The target is translation initiation factor IF-1.

Target sequence: MAKDDVIEVDGKVVDTMPNAMFTVELENGHQVLATISGKIRKNYIRILPGDKVQVELSPYDLTRGRITYRFK

Starting nanobody, numbered sequentially along the chain: QVQLVESGGGLVQAGGSLRLSCTASGYISSVYFFAWYRQAPGKERELVAAIPRNGATTYADSVKGRFTISRDNTKNTVSLQMDSLKPEDTAVYYCNALVVRPGSRRLRNFWGQGTQVTVSS

Backbone model:
Amino acid sequence: MAKDDVIEVDGKVVDTMPNAMFTVELENGHQVLATISGKIRKNYIRILPGDKVQVELSPYDLTRGRITYRFK
Amino acid sequence: QVQLVESGGGLVQAGGSLRLSCTASGYISSVYFFAWYRQAPGKERELVAAIPRNGATTYADSVKGRFTISRDNTKNTVSLQMDSLKPEDTAVYYCNALVVRPGSRRLRNFWGQGTQVTVSS
């Protein structure tokens, strides 16, 4: 996936799921199913309900994304 | 600047129909997602219907089968056809859009000012 094709959005984690997947709620209440990025995994960053995160959305599947950053 | 302008609200008798329309204009590369929300007095704003750019529509259970959301991507317009209206549908209806602006990869959230729908018995 080319870097220029990704869409970035901020959201809040509202649920954790098996296989390191997460439900992220956007400001308008829309929910996206997200995995974690390799950077998140390699740095042992835990993602918990209530965390504020940045998500990259797929241009091919608007309901799916990837968490790339956890805000403090 | 991005603006969302709603139209089509009004007063209608129970069992009647209304069509809401909303146009997103201004500094827009694309509209990723349109939605209609509503808020009745003393209640929280609730999702009514949503339509992603190229995905399946979503409806609240309370309106399923009666309301139809559609969009025209060439005009950046979303519509909500509301049939078989009930007094419970009385609310301010808000247009919502998640927008990508030129030169940005960040999704920005925009709301219209709302349009009143009143359904009398």
């Amino acid at each position: 996936m080319a870097k220029d094709d990704v869409i970035e959005v901020d959201g809040k984690v509202v649920d954790t799921m098996p296989n390191a997947m997460f439900t992220v709620e956007l400001e308008n209440g829309h929910q996206v199913l997200a995995t974690i990025s390799g950077k998140i995994r390699k740095n042992y960053i835990r993602i918990l309900p209530g965390d504020k995160v940045q998500v990259e959305l797929s241009p091919y599947d608007l309901t799916r994304g990837r968490i790339t950053y956890r805000f403090k | 600047q991005v603006q969302l302008v709603e139209s089509g609200g009004g007063l209608v008798q129970a069992g009647g129909s209304l069509r809401l329309s909303c146009t997103a204009s201004g500094y827009i590369s694309s509209v990723y997602f349109f939605a209609w929300y509503r808020q009745a007095p003393g209640k929280e704003r609730e999702l009514v219907a949503a339509i992603p750019r190229n995905g399946a529509t979503t409806y609240a259970d309370s309106v399923k089968g009666r309301f139809t959301i559609s969009r025209d991507n060439t005009k950046n317009t979303v519509s909500l056809q509301m049939d078989s209206l009930k007094p419970e549908d009385t609310a301010v209806y808000y247009c919502n859009a998640l927008v990508v602006r030129p030169g940005s990869r960040r999704l920005r959230n925009f709301w219209g000012q709302g349009t009143q729908v009143t359904v009398s018995s």

Nothing here has been tested in an assay: all structures and effects on binding are a model's predictions.

What does N54D do in the nanobody's CDR2 loop? Predicted affinity is about the same. The asparagine only grazes target P59, while the aspartate rests against target L62, where its charge has no obvious partner. The starting design remains the parent sequence, the best so far and the base for the next mutant.

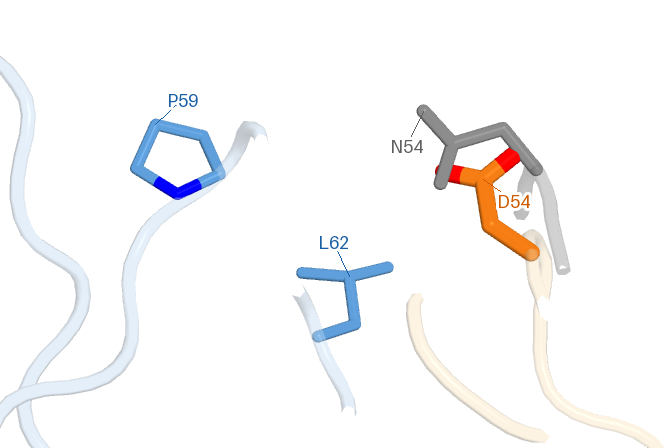
N54D near target P59 and L62, with the old side chain in gray, the new one in orange and target residues in blue. Each close-up shows one of several predicted models, with close polar atoms joined by dashes; the discussion ignores those that don't recur across predictions.

How does N54L compare? Again the modelled interaction hardly changes. Leucine trades the glancing contact with target P59 for packing against target Y60. A hydrophobic side chain suits an aromatic neighbor, but this position seems fairly indifferent to chemistry, and N54 stays.

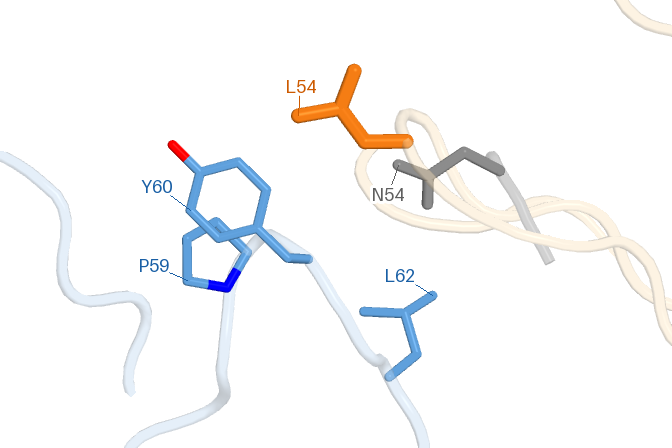
N54L beside target P59, Y60 and L62.

What happens with Y32P in CDR1? This substitution is expected to enhance affinity, and the mutant becomes the parent sequence. Tyrosine lies against target I7, L57 and L62, whereas proline keeps only L62. Elsewhere, binder N109 gains a hydrogen bond to target E27, and binder P52 loses touch with L62. Reduced packing does not explain the gain, though proline may stiffen the loop in a useful shape.

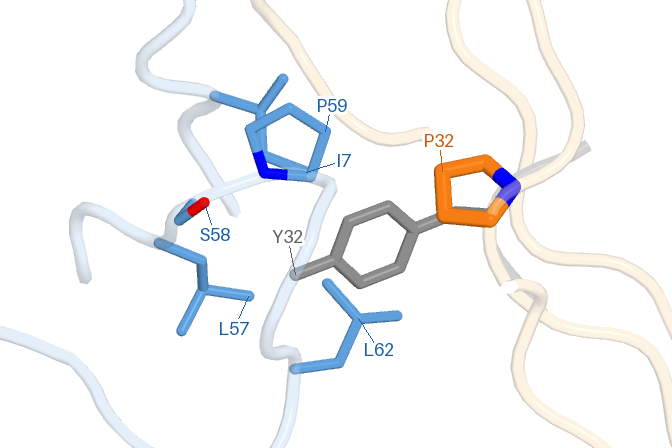
Y32P with target I7, L57, S58, P59 and L62.

What about N54S together with L98P in CDR3? Predicted affinity is far lower, so both are dropped. In the parent sequence, N54 brushes target P59 and Y60, and L98 packs against target N28. The mutant has no reliable bound structure. Since position 54 has tolerated other substitutions, a backbone-constraining proline at 98 is the likelier cause, although this pair cannot prove it.

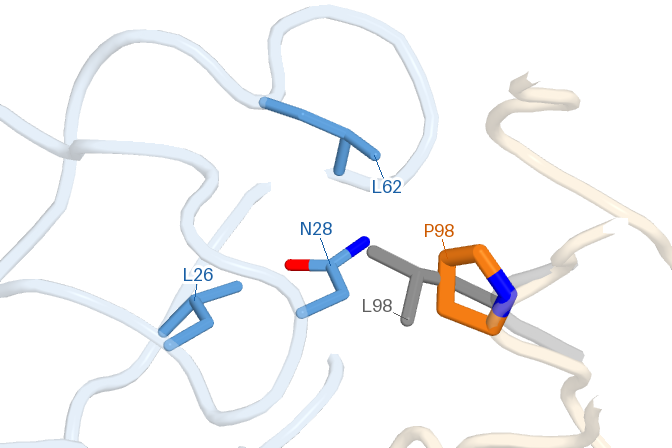
L98P laid onto the parent sequence's pose, near target L26, N28 and L62.

How do N96Y and L98Q fare in CDR3? The modelled interaction gets much weaker, and neither is kept. Both original residues meet target N28, N96 through a hydrogen bond and L98 through packing. The model cannot place the mutant confidently. Tyrosine may be too bulky or glutamine too polar, but their effects cannot be separated.

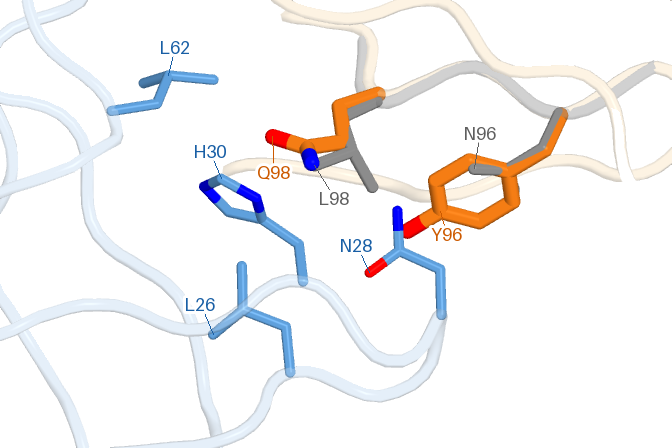
N96Y and L98Q laid onto the parent sequence's pose, with target L26, N28, H30 and L62.

And N109H, further along CDR3? On its own it is expected to reduce affinity sharply, so N109 stays. The asparagine packs against target E27 and hydrogen bonds to it, while the histidine mutant finds no dependable binding arrangement. Perhaps the larger ring cannot fit where the compact amide does.

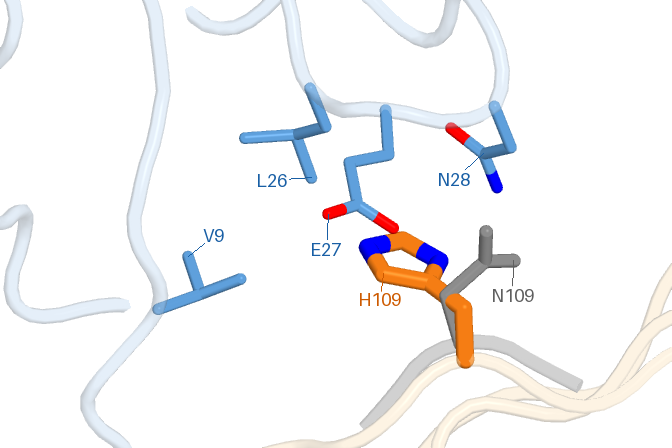
N109H near target V9, L26, E27 and N28.

What comes of pairing F33Y in CDR1 with L98T? Predicted affinity is much lower, and the parent sequence stands. F33 normally sits against target H30 and L62, and L98 against target N28, but the mutant's placement is uncertain. Each substitution brings a hydroxyl into a nonpolar side chain, and either could be costly to bury.

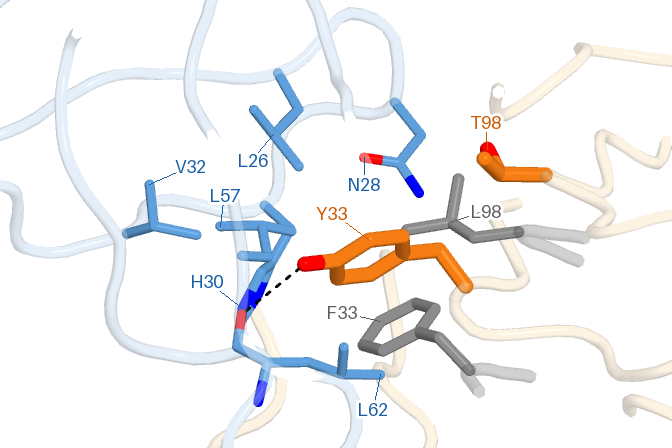
F33Y and L98T among target L26, N28, H30, V32, L57 and L62.

What is the effect of R53Y in CDR2 with L98V? The modelled interaction becomes far weaker, and both are set aside. No convincing complex emerges. R53 has no lasting target contact to lose, so suspicion falls on position 98, where valine may be too short to reach target N28. An effect of the tyrosine cannot be excluded.

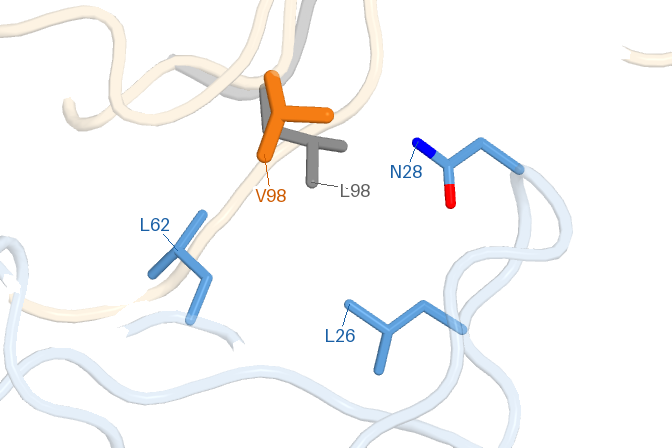
L98V laid onto the parent sequence's pose, near target L26, N28 and L62.

Where do F33Q and R53S lead? Predicted affinity is essentially unchanged, and the parent sequence is retained. Glutamine keeps phenylalanine's contact with target L62 but not with H30, and serine skims target P59, where arginine had no steady partner. Binder W111 gains a hydrogen bond to target E27, while L98 stops packing on target N28. Gains and losses may cancel, but an aromatic ring at 33 appears dispensable here.

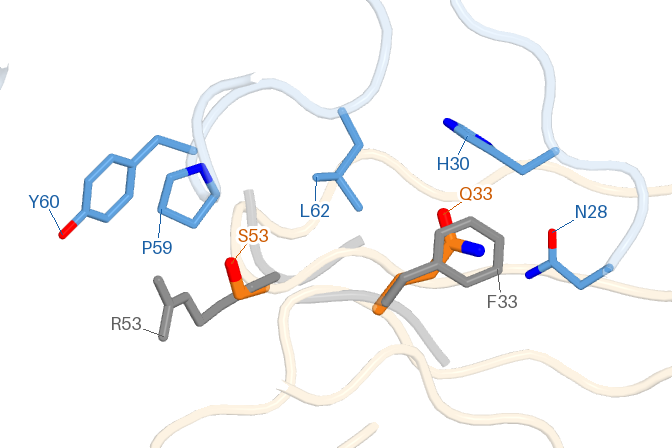
F33Q and R53S with target N28, H30, P59, Y60 and L62.

What does L98D do alone? It is expected to reduce affinity greatly, and leucine stays. Leucine's packing against target N28 gives way to a mutant with no trustworthy pose, and this time position 98 is solely responsible. Burying a charge is probably unfavorable. Because the previous mutant loses the same contact harmlessly, leucine may also support the binder's own loop.

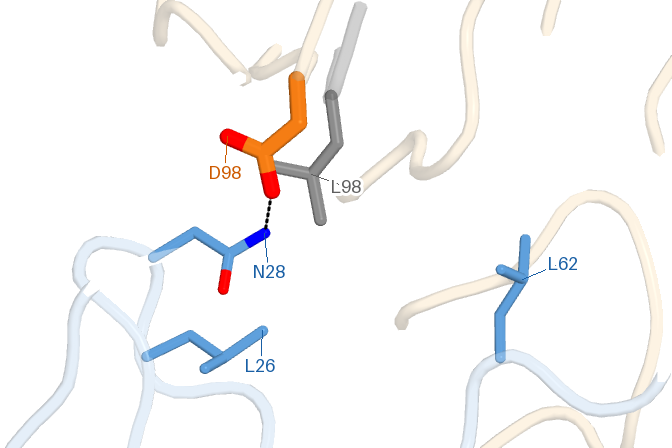
L98D near target L26, N28 and L62.

How about N54Y with L98I? Predicted affinity is far lower, so neither carries forward. N54 lightly touches target P59 and Y60 and L98 meets target N28, whereas the mutant cannot be positioned reliably. Isoleucine matches leucine in size and is similarly hydrophobic, but branches closer to the backbone. Shape may therefore matter at 98, though the tyrosine could contribute.

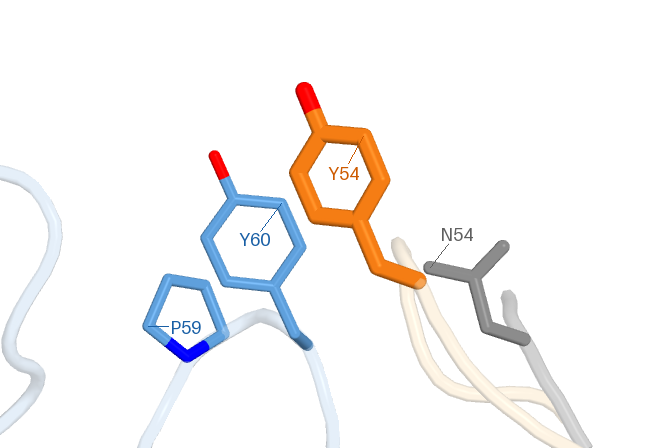
N54Y beside target P59 and Y60.

What follows from R105V and L107P in CDR3? The modelled interaction gets much weaker, and both are discarded. R105 and L107 each form backbone hydrogen bonds with target E8, on a strand, and L107 also packs against target I7 and V9. The mutant has no well-defined bound pose. Proline lacks the backbone NH used in strand pairing, a plausible cause, although valine's part is unresolved.

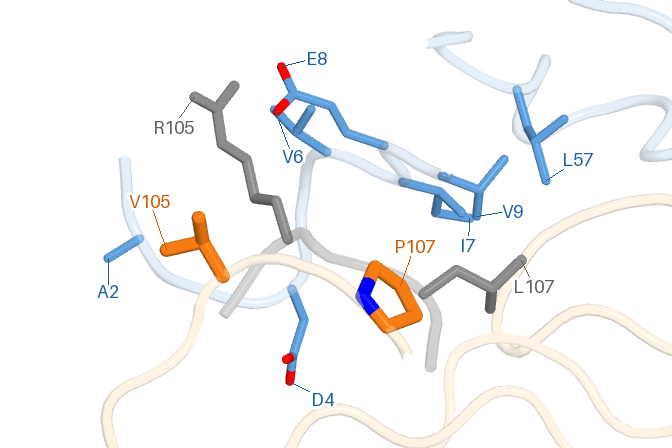
R105V and L107P along target V6, I7, E8 and V9.

What do S30I in CDR1 and P52M in CDR2 do together? Predicted affinity is much higher, making this mutant the parent sequence. Neither original residue holds a steady target contact. Now isoleucine just reaches target P59, and methionine packs against target L62. Binder P32 adds contacts with target I7 and P59, and binder R53 with target Y60, although N109 loses its hydrogen bond to target E27. Fuller nonpolar coverage of the target's P59 to L62 loop probably helps, but neither substitution can be credited alone.

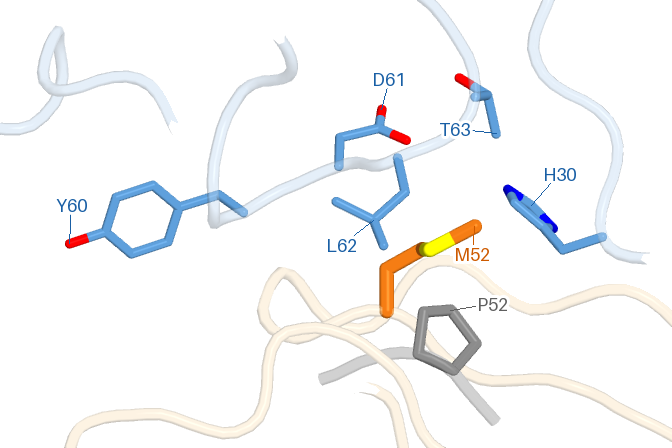
P52M with target H30, Y60, D61, L62 and T63.

What about V31I in CDR1? The modelled interaction stays about as strong. Neither valine nor isoleucine makes steady contact with the target, so the extra carbon seems to have nothing to pack against. V31 is retained.

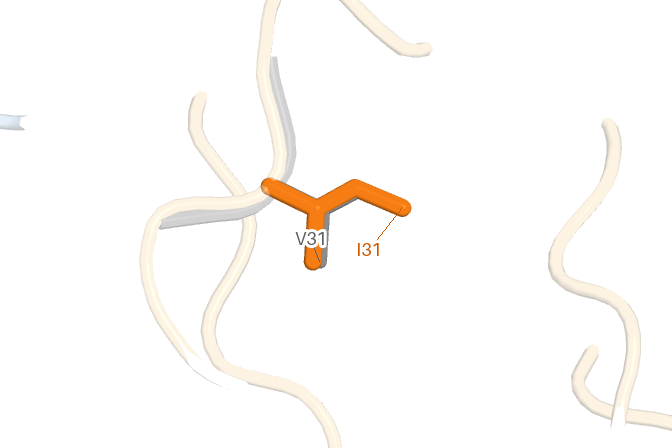
V31I, with no target residue close enough to draw.

How does R106M in CDR3 play out? It is expected to leave affinity roughly as it is, and R106 stays. Arginine's salt bridge with target D10 is replaced by methionine packing on target E8, while binder V100 picks up target M1. Either the new packing compensates or the salt bridge contributes little.

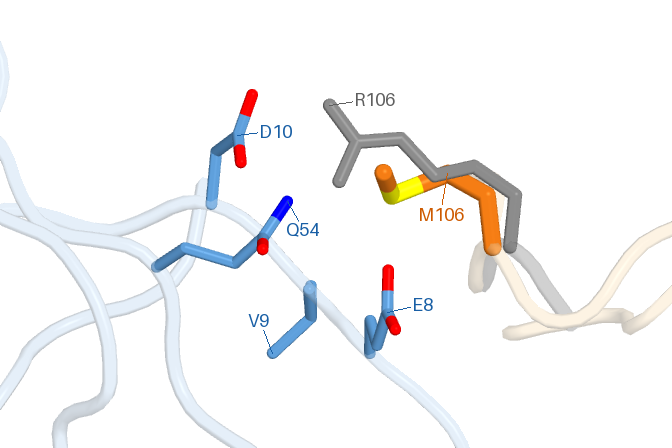
R106M near target E8, V9, D10 and Q54.

What happens with R101L and P102R in CDR3? Predicted affinity is higher, and both are kept. Neither position steadily contacts the target, before or after. Elsewhere, binder I30 settles against target P59 and Y60, and binder R105 loses some packing on target E8. The effect seems indirect, perhaps through loop shape, and cannot be assigned to either substitution.

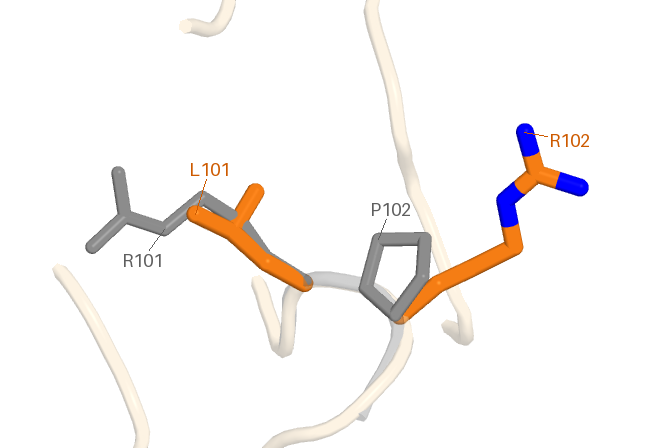
R101L and P102R, with no target residue close enough to draw.

This last mutant is the best overall. It carries S30I, Y32P, P52M, R101L and P102R, has a confidently modelled interface, and has far higher predicted affinity than the starting design.

Final sequence: QVQLVESGGGLVQAGGSLRLSCTASGYISIVPFFAWYRQAPGKERELVAAIMRNGATTYADSVKGRFTISRDNTKNTVSLQMDSLKPEDTAVYYCNALVVLRGSRRLRNFWGQGTQVTVSS

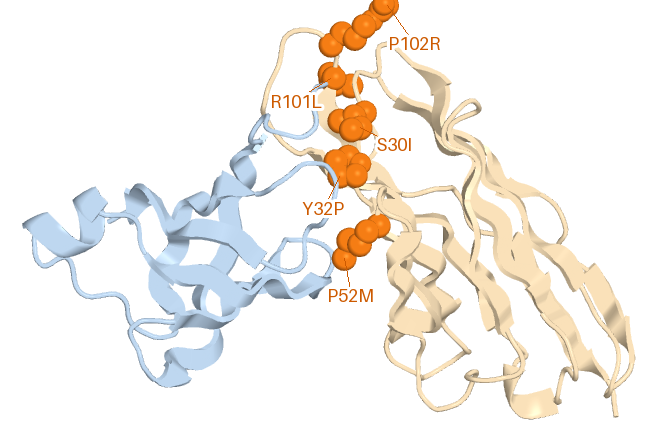
The final complex, with the target in pale blue, the binder in pale orange and the substituted side chains as orange spheres.

The predictions favor a binder that covers three parts of IF-1. The target's P59 to L62 loop suits nonpolar side chains, supplied by binder I30, P32, F33 and M52, with R53 and N54 meeting target Y60. The target's I7 to D10 strand takes backbone hydrogen bonds from binder R105 and L107, hydrophobic packing from V100 and L107, and salt bridges from R105 and R106, the latter apparently replaceable. Around target E27 and N28, the predictions favor small amides at binder 96 and 109 and leucine at 98, with framework Y37 hydrogen bonding to the backbone of N28 and W111 packing against that residue.

The predictions argue against aspartate at binder 98, histidine at 109 and, less certainly, proline at 107. Every mutant that replaces L98 has far lower predicted affinity, though most carry a second substitution. Positions 31 and 54 look more forgiving, but the single substitutions tried there bring no predicted gain.